Designing a minibinder against a zebra mussel poly(ADP-ribose) polymerase

How can a small protein grip a surface that mixes exposed backbone, oily side chains and negative charge? This site on poly(ADP-ribose) polymerase from Dreissena polymorpha presents all three, along a strand flanked by helices. All structures and effects on binding here come from computer prediction, with nothing measured.

Target sequence: MLYVSCRKKKEMEQMNGMDGAEEKILFHGTKQDIIESICAENLDMHLAGSNQGAIYGHGTYFATAAKMSNHYTTPDPKSGHRYMLQCRVLVGKWTKGQTDLKRPPEIAESASDGYRKRYNSCVDNVLKPSIFCIFDHVQYYPEYVIEYE

Starting binder, 63 residues: LELPPKPKGVPAVRVTVRPARPEPGRDAYATTWRPLDEDATRLELLQVRRIATGEVVYRAPPQ

The binder's first strand pairs with the target's, T16 with target E147 and R18 with target V145. The loop before it rests on target A66, I146 and Y148, and the loop after it reaches N42, P142 and E143. Each round makes substitutions in the parent, the best design so far.

Round 1. What does R49→T + R59→E do in the binder's third and fourth strands?

Result: The variant outperforms the starting design in silico and becomes the parent. Neither position holds a target contact before or after, though binder R26 gains a hydrogen bond to the backbone of target E143. Any benefit is presumably indirect and cannot be assigned to either substitution.

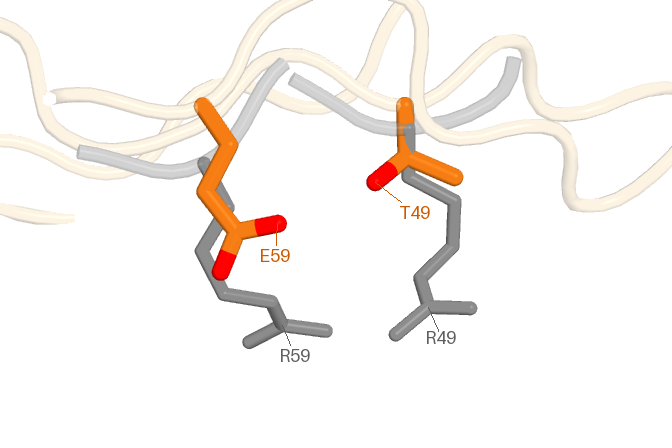
R49→T + R59→E, with old side chains gray and new ones orange; target residues, blue in these close-ups, are too distant to appear here. Each close-up shows one of several predicted models, with close polar atoms joined by dashes; the text counts only contacts that most of the models share.

Round 2. What happens with P7→M in the opening loop?

Result: The variant ties with the parent, which stays. Proline packs against target F27, A66 and I146, whereas flexible methionine finds no stable partner. That packing appears dispensable in this parent.

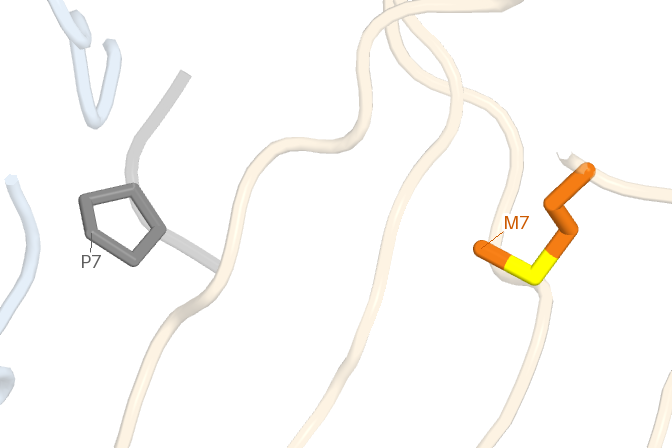
P7→M, with the old binder overlaid on the new pose and no target residue in range.

Round 3. How does E2→I fare near the binder's N-terminus?

Result: Predicted performance is about the same, and the substitution is dropped. Neither the acid nor its hydrophobic replacement engages the target.

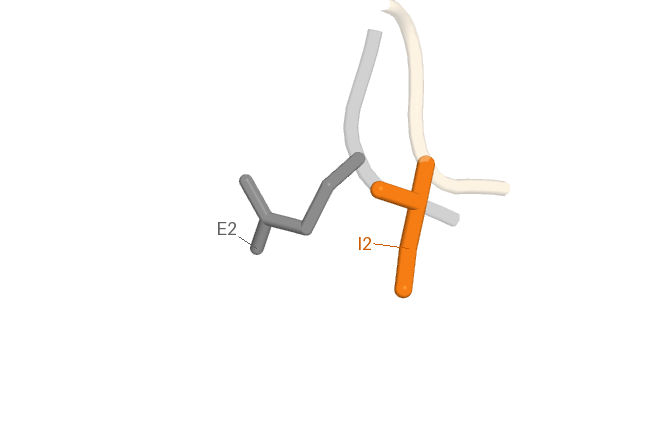
E2→I, with no target residue near enough to draw.

Round 4. What follows from R14→L + R21→K, in the first strand and the loop beyond?

Result: The pair underperforms in silico and is discarded. In the parent, R14 grazes target E147, Y148 and E149, while R21 grazes I38, C39 and N42. The variant has no reliable pose, so its contacts cannot tell us which substitution matters.

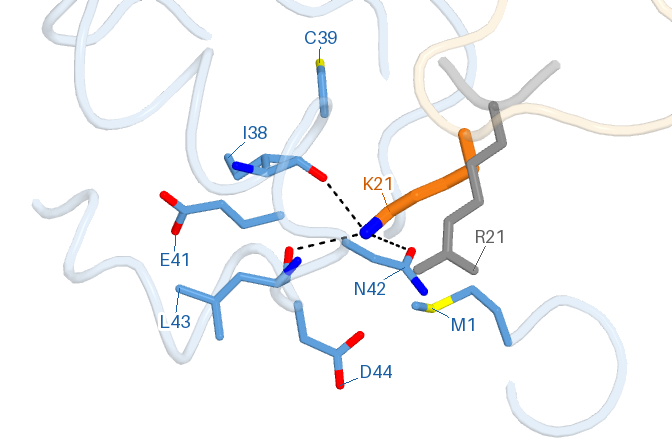
R21→K shown with target I38, C39, E41, N42 and L43.

Round 5. What about K8→A + V13→R, in the opening loop and first strand?

Result: This design outperforms the parent in silico and replaces it. Position 8 only brushes target A66 and K67 either way, and position 13 has no settled contact yet. Binder R18, however, gains a salt bridge to target E147. Moving positive charge away from target K67 and toward the acidic strand may help, but the substitutions are not tested separately.

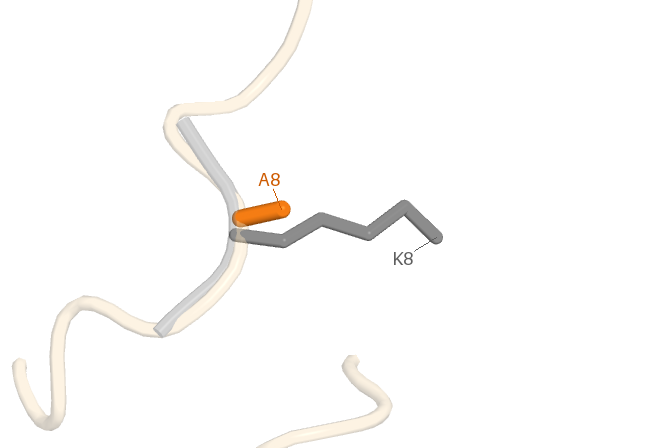
K8→A, with no target residue within drawing distance.

Round 6. How does the opening loop respond to P5→I?

Result: The two designs finish level, so the parent is retained. Proline skims target Q86, isoleucine skims both Q86 and I146, and binder V10 picks up target N70. These additions bring no evident advantage.

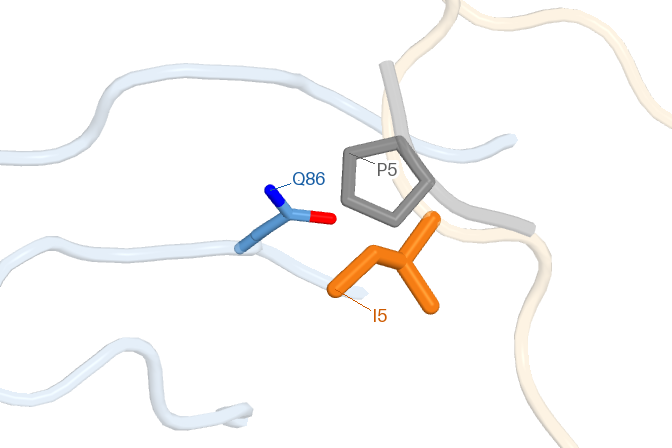
P5→I beside target Q86.

Round 7. What does R18→A do within the paired strand?

Result: Alanine underperforms arginine in silico, and R18 stays. The backbone hydrogen bond to target V145 survives, but the packing on V145 and the salt bridge to E147 disappear. Arginine's long stem and charged tip probably supply a grip that backbone pairing alone cannot.

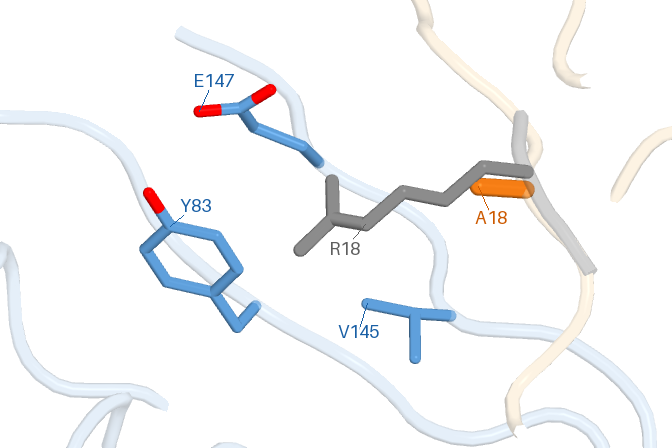
R18→A with target Y83, V145 and E147.

Round 8. What comes of W33→Y in the second strand?

Result: The variant outperforms the parent in silico by a wide margin and takes its place. Neither aromatic residue makes a lasting target contact. Elsewhere, binder P5 now packs on target Y144, V10 on I146 and P11 on N70. The smaller ring may let the binder's opening loop settle differently against the target.

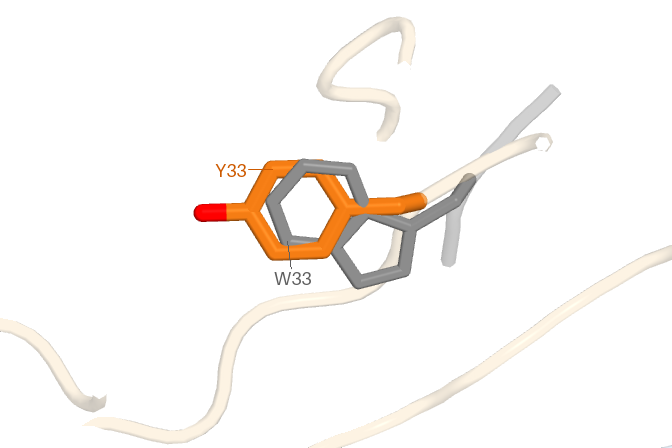
W33→Y, with the old binder superposed on the new pose and no target residue close by.

Round 9. How does K6→I + G9→D play out in the opening loop?

Result: It underperforms heavily in silico and is rejected. Position 6 remains off the interface. Where glycine only grazes target A66 and K67, aspartate packs on them and hydrogen-bonds to their backbone. Yet binder V10 loses target I146, and R21 trades I38 for Y141. The new local contacts may come at the expense of the wider fit.

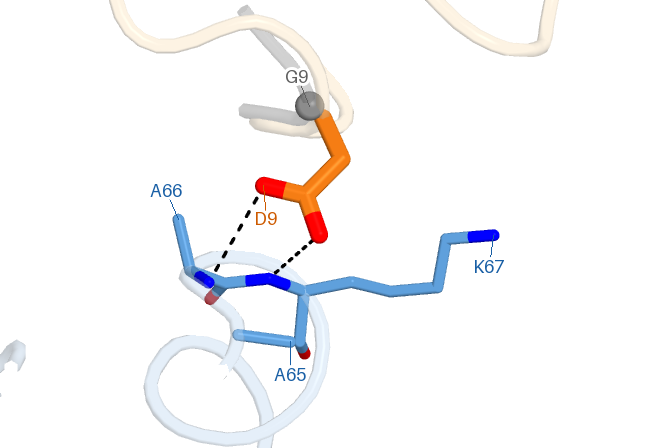
G9→D next to target A65, A66 and K67.

Round 10. What is the effect of G9→I + R21→Y, on either side of the first strand?

Result: In silico, the pair underperforms and is set aside. I9 adds a backbone hydrogen bond with target K67. Y21 keeps arginine's packing on I38 and N42 but exchanges L43 for Y141 and P142. Despite new contacts in the opening loop, binder V10 and V17 both leave target I146, a plausible cost.

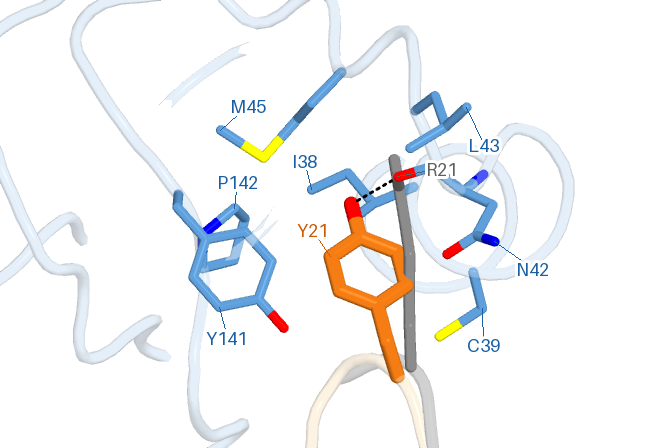
R21→Y among target I38, C39, N42, L43, Y141 and P142.

Round 11. What happens to the first strand with R14→A + T16→K?

Result: The design strongly underperforms in silico, leaving the parent in place. Backbone bonds to target E149 and E147 persist, but alanine lacks arginine's packing on E149, and lysine forms no salt bridge with E147. Binder R21 also loses target I38. New contacts, from binder P7 to I146 and D39 to K67, evidently do not compensate.

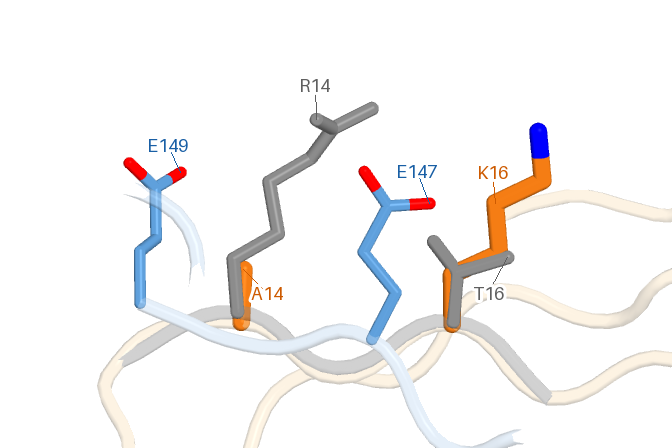
R14→A + T16→K opposite target E147 and E149.

Round 12. Where does P5→V + R14→Y lead?

Result: This pair underperforms by a large margin in silico and is not kept. Tyrosine preserves the backbone bond and packing with target E149, though without a positive charge. Valine gives up proline's packing on Y144 and merely brushes Q86. Binder V10, P11 and V15 lose target I146, N70 and Y148 respectively, suggesting a broadly disturbed fit.

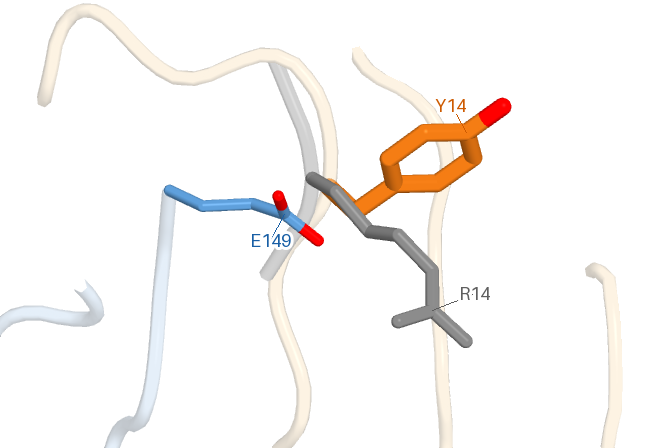
R14→Y alongside target E149.

Round 13. How does P5→D + A20→R affect the loops flanking the first strand?

Result: The variant sharply underperforms in silico, so the parent stands. R20 keeps the backbone bond to target E143, reaches I38 and C39, and hydrogen-bonds to the backbone of P142. However, positions 5 and 20 both stop packing on Y144, while binder V10 loses I146 and R21 loses I38. Charged residues may suit these largely nonpolar surroundings poorly.

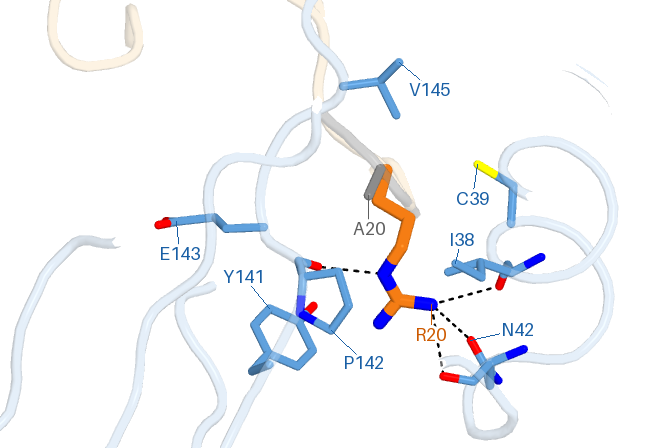
R20, from A20→R, with target I38, C39, N42, P142 and E143.

Round 14. What about P5→L + A20→F at the same positions?

Result: It underperforms in silico and is dropped. Leucine packs on target F27 and Q86 instead of Y144. Phenylalanine retains alanine's contacts and extends to I35, I38, C39, L85 and V145. Meanwhile binder R21 shifts from I38 to C39, and V10 and V17 lose I146. Filling this hydrophobic patch may displace neighbors, although L5 could equally be responsible.

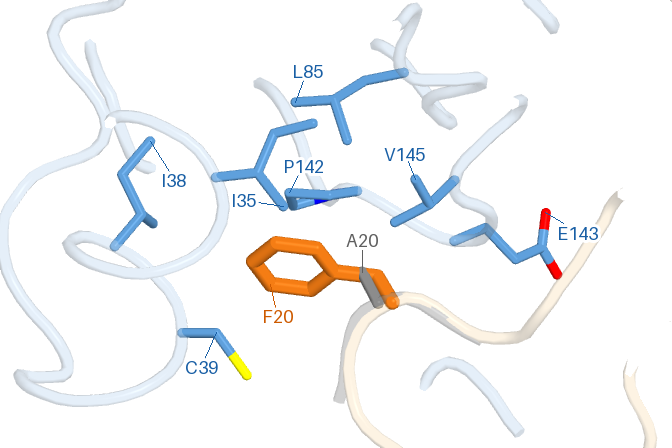
A20→F amid target I35, I38, C39, L85, P142 and V145.

Round 15. What does the loop substitution D39→N do?

Result: Predicted performance holds steady, and the parent is kept. Acid and amide alike make only glancing contact with target K67, so this charge seems to matter little.

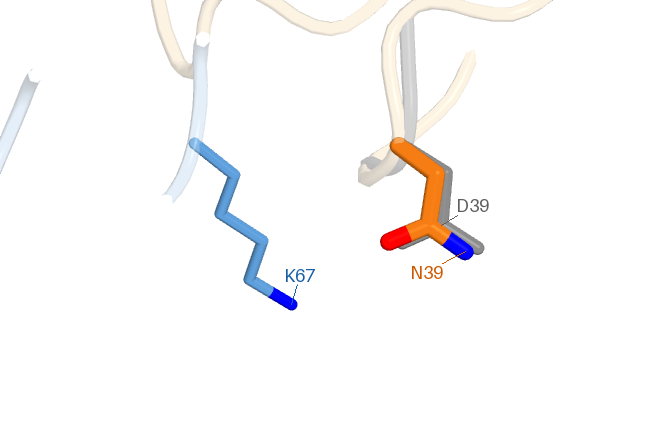
Binder D39→N near target K67.

Round 16. How does P4→A fare in the opening loop?

Result: This single substitution underperforms severely in silico and is discarded. Alanine still packs on target Y144, as proline does, and binder P7 gains I146. But V10 and V17 lose I146, and R21 loses I38. Proline's rigid ring probably helps hold the loop in a shape that supports the wider interface.

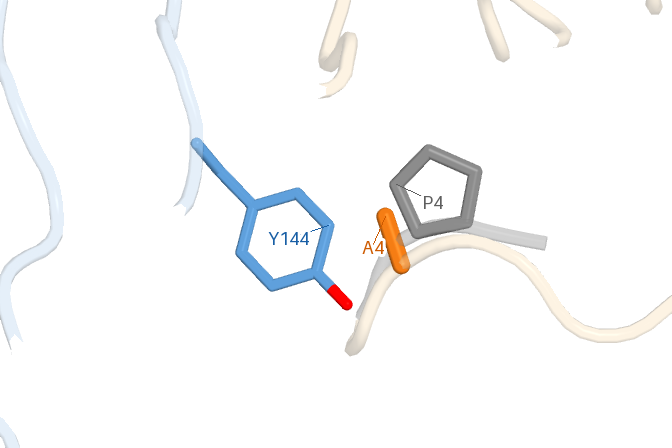
P4→A against target Y144.

The best design comes from round 8 and carries K8→A + V13→R + W33→Y + R49→T + R59→E. It far outperforms the starting binder in silico, with a confidently predicted interface in which R13 now forms a salt bridge and backbone bond with target E149.

Final sequence: LELPPKPAGVPARRVTVRPARPEPGRDAYATTYRPLDEDATRLELLQVTRIATGEVVYEAPPQ

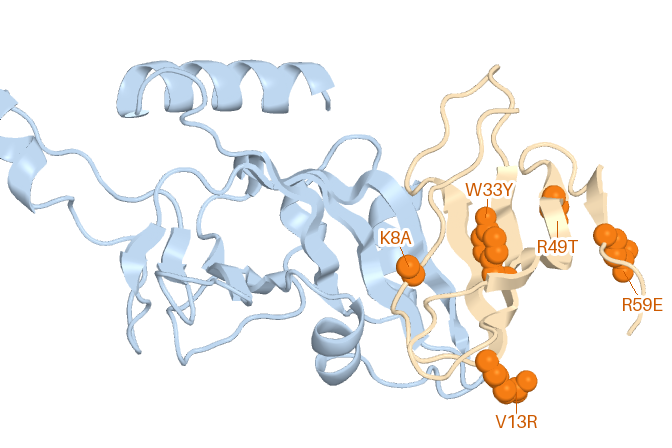
The final complex, with the target pale blue, the binder pale orange and side chains that differ from the start as orange spheres.

What does this target want from a binder? The predictions favor backbone pairing from binder positions 13, 14, 16, 18 and 20 to target E149, E147, V145 and E143. Arginines complement the acids, with direct evidence for R18 and support only from paired substitutions for R13 and R14. Compact nonpolar residues cover the rest: P4 and P5 on target Y144, V10 and V17 on I146, and V10, A12 and V15 on Y148. R21 lies against target I38, N42 and L43, while tyrosine is favored over tryptophan at position 33, away from the interface.

The predictions disfavor alanine at positions 4 and 18. Larger residues at 9 and 20 also warrant caution, though they are tested only in pairs. Above all, the modelled results argue against adding local contacts at the price of packing on target I146 and I38.